Substitutions in a minibinder against a transglutaminase-like domain-containing protein

The target, a transglutaminase-like domain-containing protein: MNIVQEFEKIRDIPYRIPLSTTERDDCCSGKSEQLLKILKVAGHGARYRVCTFRWSDLNLPNWVEQVPHENECTHTYIEILLDGEWKIVDATWDRGLKNIFAVNNNWDGRSNTEVAVPVRKLFSPKQSAEYMKRSATTDAIAEDLKKNGKFYEAFNRWLETKRREPRTK

The starting design, a 70-residue minibinder: MSSSDSPEWERRYVRKMYRDLQELKQEGLSLEEFKELVEKYIAGIDTEEEYKKAYKELKKFIKEIRKKRK

This is the structural model for those sequences.
Amino acid sequence: MNIVQEFEKIRDIPYRIPLSTTERDDCCSGKSEQLLKILKVAGHGARYRVCTFRWSDLNLPNWVEQVPHENECTHTYIEILLDGEWKIVDATWDRGLKNIFAVNNNWDGRSNTEVAVPVRKLFSPKQSAEYMKRSATTDAIAEDLKKNGKFYEAFNRWLETKRREPRTK
Amino acid sequence: MSSSDSPEWERRYVRKMYRDLQELKQEGLSLEEFKELVEKYIAGIDTEEEYKKAYKELKKFIKEIRKKRK
Repeated sequence: MNIVQEFEKIRDIPYRIPLSTTERDDCCSGKSEQLLKILKVAGHGARYRVCTFRWSDLNLPNWVEQVPHENECTHTYIEILLDGEWKIVDATWDRGLKNIFAVNNNWDGRSNTEVAVPVRKLFSPKQSAEYMKRSATTDAIAEDLKKNGKFYEAFNRWLETKRREPRTK
Repeated sequence: MSSSDSPEWERRYVRKMYRDLQELKQEGLSLEEFKELVEKYIAGIDTEEEYKKAYKELKKFIKEIRKKRK
């Protein structure tokens, strides 16, 4: 197994926040779950990490930012045990978003990637695992969507407009 | 750019335990046993006291494994 190739496959799933309890999770939590499973099957130590960030720190356009939503949010990535050290592996932003976010393009399979968001608070490994279980329930997802779903829809639309723009260098 | 936020004591214990498990692997520990031990002793614990206890337990386990192989 080539862990860089698996990282790149998962990274390049277009990032999308699910808008219903039955939609596939292609946001940070779903991508992290896929990567964790693959790496564990391959024999690597791997664990979740959960942090908080604020949507206001992401430079969203006014038409997205103005949609009512909770400003504090969680972000999930993984750590992989490489040569006796935990390394950050964050496959969140796909290459289609390189004009608005820092995409992890050149992971060497040995060093930390960048974390996809500006971290405010970091959960411990146990707290991260517990959060992932708690947040994945149908009731938790439905509650989140009740509060924030219109915002997520606007955010997803913004991402699609950015993927479709002609690229300039 | 981003660095690990892991405390230095976590890094020390993780390196020690990982090195010990790699030695057992070279001595014939299976990949499945290696994965189980990483999960048990390294991947899911939070505090320095938990790591200290895990390290003591791993050392005892290693002694027992090596004793049985004689």

The site had a hydrophobic patch, formed by target strand residues L81 and W86, beside the turn at D83 and G84. Around it lay the target's charged K40, R47 and E85, a glycine-rich loop from G43 to G45, and a helix bearing P125, K126 and A129. At the start, binder Y18 and I42 covered the patch, while binder E10, R15, E39 and E50 formed salt bridges with target R47, E85, K40 and K126, respectively.

Every structure and every verdict on binding here came from calculation, with nothing measured. Each round altered the best design so far, called the reference, and was judged against it.

Round 1 introduced R15K/F34Y, and predicted affinity increased. In the binder's first helix, lysine kept the arginine's salt bridge to target E85 and its contact with G84. In the second helix, tyrosine only grazed target G43, as phenylalanine had. Binder V14 newly met target W86, but these similar contacts did not show which substitution mattered. Both entered the reference.

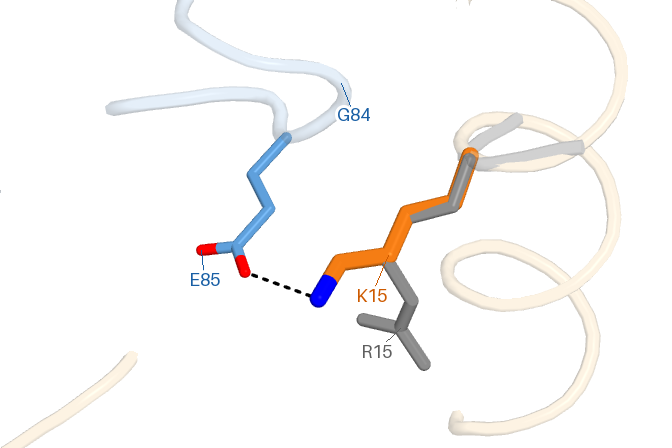
R15K beside target G84 and E85, with the old side chain in gray, the new one in orange and target residues in blue. Here and below, any dashes link polar atoms that lie close in one sampled model; only those that persist from model to model count as bonds in the text.

In round 2, S6L/V14D/Y34L was strongly disfavored by the calculation, and no reliable complex emerged. Binder S6 and Y34 had been marginal to the interface, whereas V14 had rested against target W86. Burying an aspartate beside that ring could be costly, because a carboxylate prefers water, but the three effects could not be separated. The reference stood.

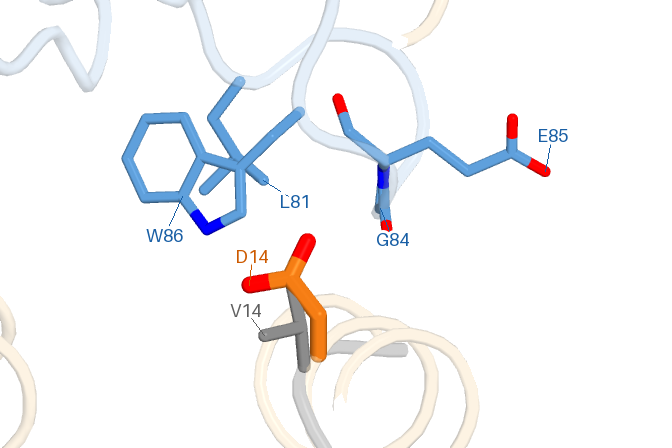
V14D, overlaid on the earlier design's pose, with target L81, G84, E85 and W86.

Round 3 tried Y18L alone, and predicted affinity fell sharply. From the binder's first helix, the tyrosine had lain across target L81, D83 and G84; with leucine, the binder could not be placed with confidence. Glycine leaves the backbone exposed, and a flat ring probably covered this turn in a way that a shorter, branched side chain could not. Tyrosine stayed.

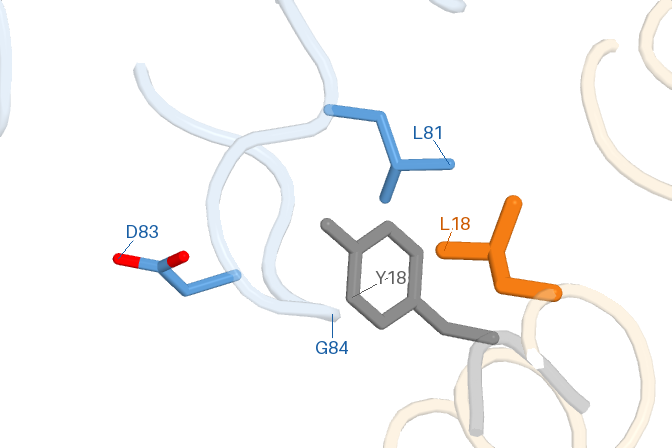
Y18L with target L81, D83 and G84.

With I42M in round 4, predicted affinity was essentially unchanged. Isoleucine, at the end of the binder's second helix, had touched target L81 and W86. Methionine kept only L81, but binder V38 came against both residues and binder K35 reached target K40. Neighboring side chains seemed able to share the work of covering the patch. The substitution was not adopted.

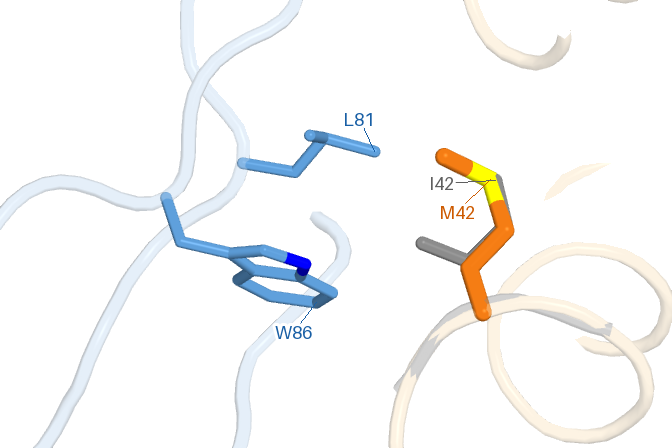
I42M with target L81 and W86.

Round 5 combined K35L/E39S/I45R, which the calculation heavily disfavored, leaving no trustworthy binding geometry. In the reference, binder K35 lay against target G43, binder E39 paired with target K40, and binder loop residue I45 brushed target P125. Serine removed the charge needed for that pair, while arginine may have brought a positive charge too near target K126. Any of the three could have contributed, and all were discarded.

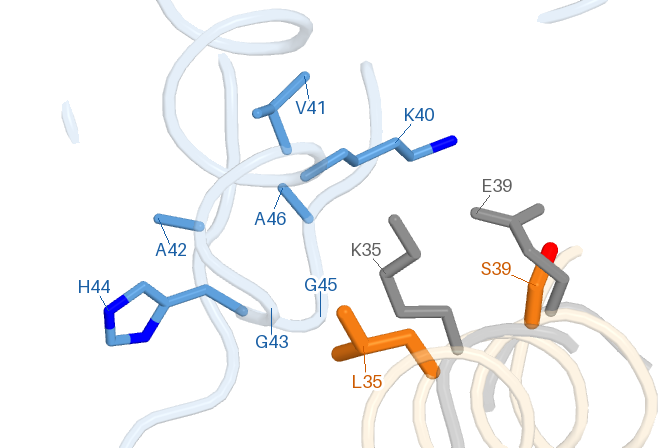
K35L/E39S, overlaid on the earlier design's pose, with target K40 through A46.

Y18P/L31W/I42Y, in round 6, produced a large decrease in predicted affinity and no dependable model of the complex. Proline removed the ring that had covered target L81, D83 and G84, and it also tends to break helices. Bulky aromatics replaced binder L31, next to target G43, and binder I42, over target L81 and W86. Round 3 suggested that losing the ring could suffice, so little could be concluded about the other two substitutions. None was kept.

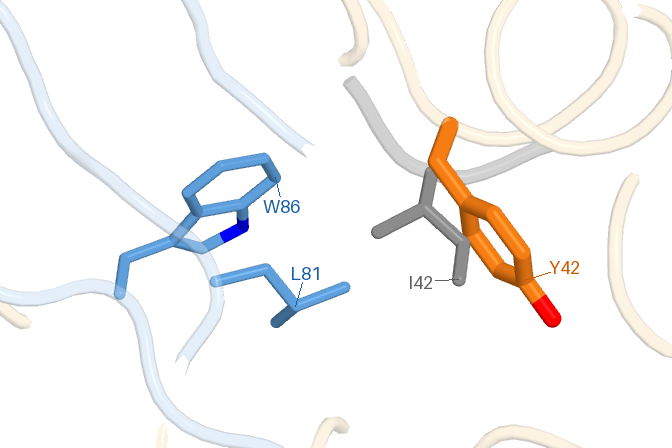
I42Y, overlaid on the earlier design's pose, with target L81 and W86.

Round 7 made G44Y, and the calculation favored it. Glycine, in the loop after the binder's second helix, had only skimmed target P125 and K126. Tyrosine settled against target R47, P125 and A129, where proline, alanine and the arginine's long side chain offered surfaces suited to a ring. Binder K35 also gained contact with target K40, including a hydrogen bond to its backbone. These additions apparently outweighed the loss of binder E10's salt bridge to target R47 and of some contacts made by binder D46. Y44 was carried forward.

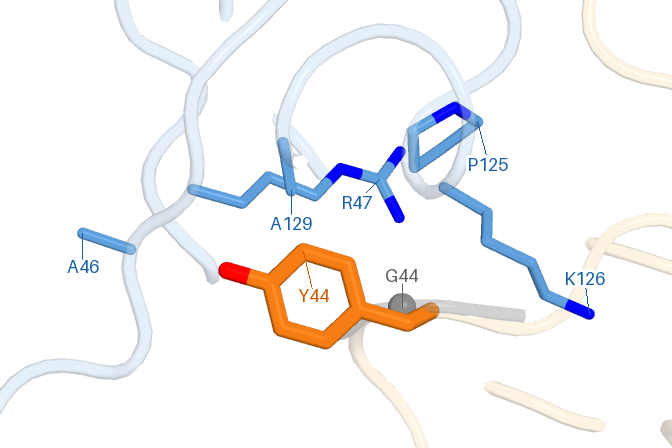
G44Y with target A46, R47, P125, K126 and A129.

In round 8, E39Q decreased predicted affinity. Glutamine is about the size of glutamate but uncharged, and the salt bridge from the binder's second helix to target K40 dwindled to a faint contact. Binder E10 regained its pairing with target R47 without making up the difference. This pointed to the value of a negative charge at position 39, and the reference kept its glutamate.

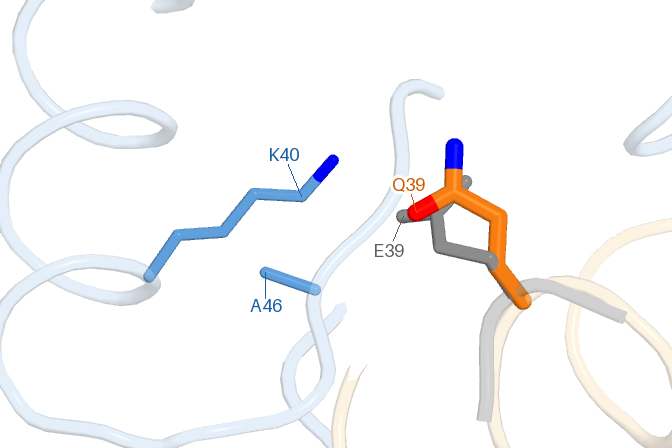
E39Q with target K40 and A46.

Round 9 tested E50D, with no appreciable effect on predicted affinity. Glutamate in the binder's third helix had formed a salt bridge with target K126, whereas the shorter aspartate found no lasting partner. That bridge therefore appeared dispensable, perhaps because water competed well for both charges. The reference remained as it was.

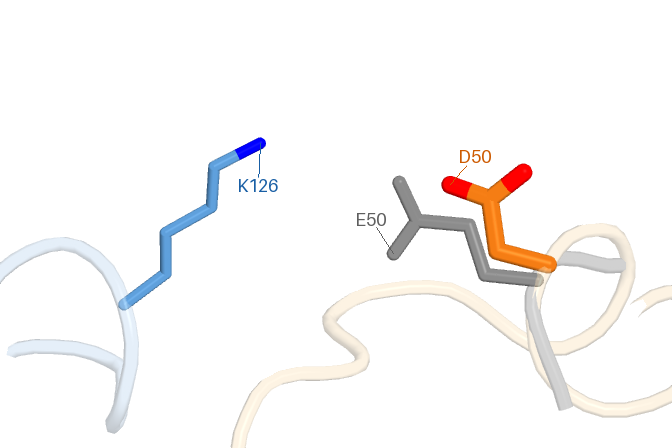
E50D with target K126.

D46E followed in round 10 and raised predicted affinity. Both acids, at this binder loop position, hydrogen bonded to target S124 and leaned on target K126, so the local contacts did not explain the gain. Elsewhere, binder M1 met target L122 and binder V38 met target W86, possibly reflecting a small shift in how the binder sat. The variant became the reference.

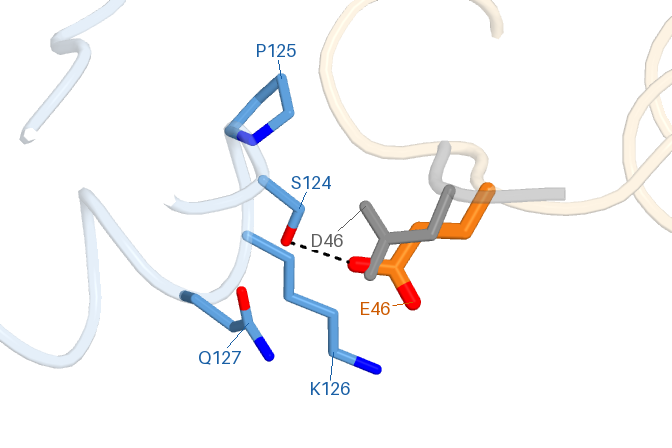
D46E with target S124, P125, K126 and Q127.

Round 11 brought E39D/Y51F/F61K, a combination favored by the calculation. Aspartate preserved the salt bridge with target K40, consistent with charge mattering more than length there. Binder positions 51 and 61, in the third helix, had no persistent contact with the target before or after, and binder I42 lost its contact with target L81. The interface offered no clear reason for the improvement, and all three substitutions advanced together.

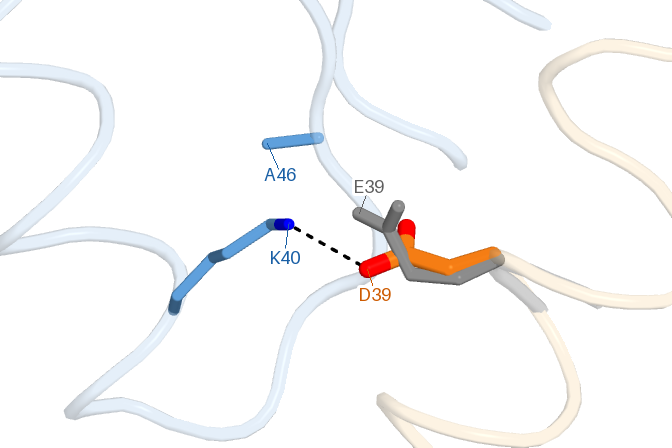
E39D with target K40 and A46.

In round 12, S2N left predicted affinity about level. Serine, near the binder's amino terminus, had made only glancing contact with target I88 and N112, and asparagine held on to neither. There was probably little to lose at this position, and serine was retained.

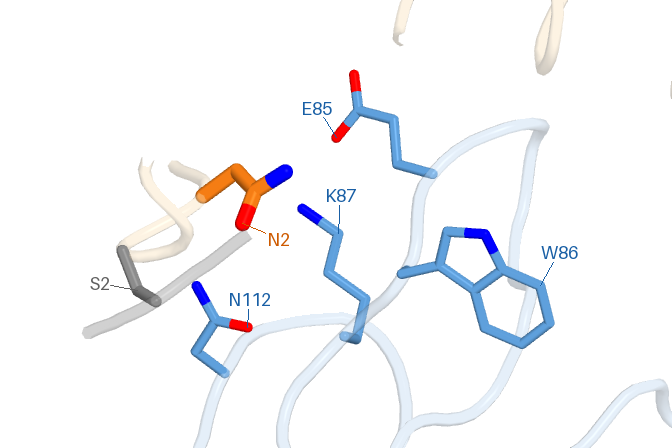
S2N, with the old binder overlaid on the new pose, near target E85, W86, K87 and N112.

Round 13 applied L31N/K35A, and predicted affinity rose. Both positions lay in the binder's second helix. Asparagine stayed against target G43 and added a hydrogen bond to the backbone of target V41, something a leucine side chain cannot do. Alanine gave up the lysine's hydrogen bond to the backbone of target K40 but still touched that residue. In addition, binder K25 hydrogen bonded to the backbone of target G43, and binder Y34 met target H44. The pair plausibly improved the fit along this exposed backbone, though neither substitution was tested alone. Both joined the reference.

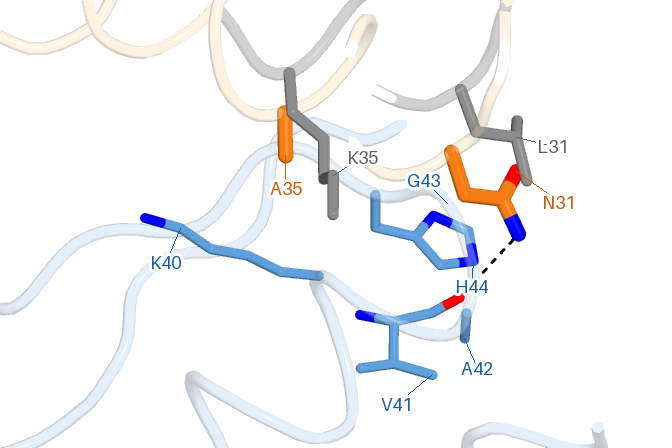
L31N/K35A with target K40, V41, A42, G43 and H44.

The calculation was indifferent to M1S/Y18F in round 14. Phenylalanine covered target L81, D83 and G84 as tyrosine had, but lacked the hydrogen bond that tyrosine by then made to the D83 backbone. Serine lost the methionine's contact with target V119, while binder S2 picked up target I88. Set beside Y18L, this suggested that the ring mattered much more than its hydroxyl. The reference kept M1 and Y18.

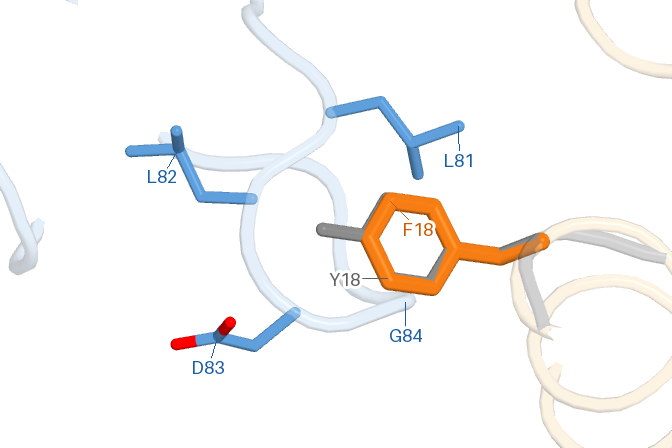
Y18F with target L81, L82, D83 and G84.

Round 15 introduced E46P, and predicted affinity held steady. Proline gave up both the hydrogen bond to target S124 and the contact with target K126, so these were probably worth little. Since proline matched glutamate, which had outdone aspartate, the position may have acted through the shape of the binder's loop, although the contacts could not establish this. Glutamate remained.

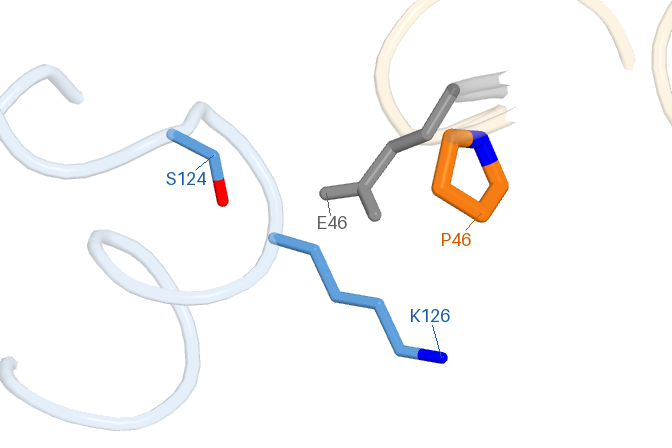
E46P with target S124 and K126.

In round 16, A43R lowered predicted affinity steeply. The alanine, just past the binder's second helix, had nestled against target R47 and W86 while its backbone hydrogen bonded to R47. Arginine kept the bond and the R47 contact, but lost W86 and brought its positive charge close to target K40. Binder Y44 also traded its contact with target R47 for one with K126. Repulsion and crowding were likely causes, and the substitution was rejected.

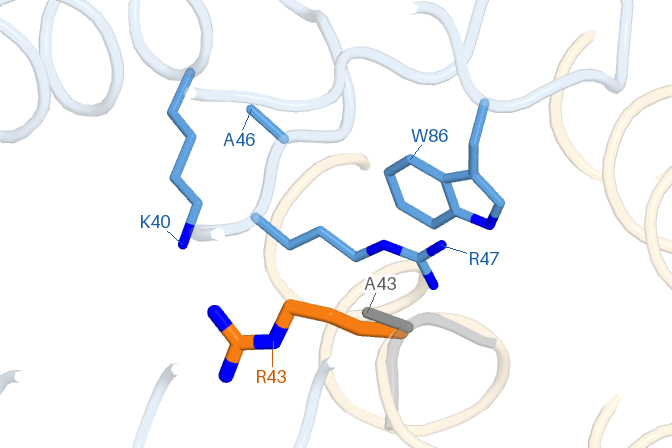
A43R with target K40, A46, R47 and W86.

The best design overall was the reference established in round 13: MSSSDSPEWERRYVKKMYRDLQELKQEGLSNEEYAELVDKYIAYIETEEEFKKAYKELKKKIKEIRKKRK

It carried R15K/L31N/F34Y/K35A/E39D/G44Y/D46E/Y51F/F61K. The calculation favored it greatly over the starting design and modelled its interface with confidence.

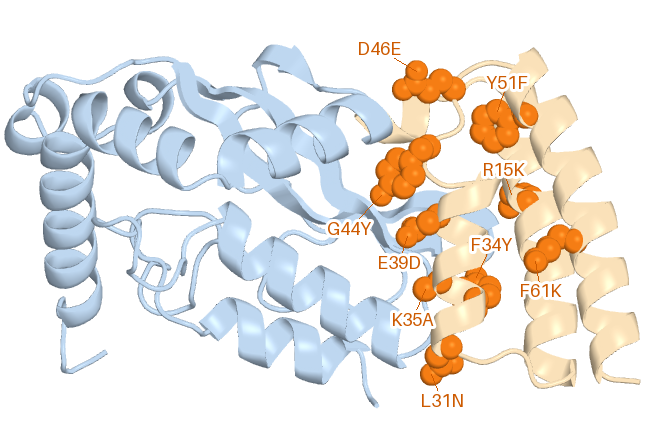
The whole final complex, with the target in pale blue, the binder in pale orange and the side chains that differ from the start as orange spheres.

Taken together, the predictions favored a binder with an aromatic ring at position 18 over target L81, D83 and G84, and a tyrosine at 44 against target R47, P125 and A129. Hydrophobic side chains at binder 38 and 42 covered target L81 and W86, and a small residue suited binder 43. An acid of either length was favored at binder 39, facing target K40. Binder N31 and A35 were favored as a pair, with binder K25 and Y34 helping to line the target's glycine-rich loop, while a basic residue at binder 15 paired with target E85. Contacts from binder positions 1, 2, 46 and 50 appeared expendable.

The predictions argued against replacing the binder's ring at 18 with leucine, neutralizing 39, or placing a large positive side chain at 43. Aspartate at 14, proline at 18, bulky aromatics at 31 and 42, and arginine at 45 also warranted caution, although each was disfavored only in combination with other substitutions.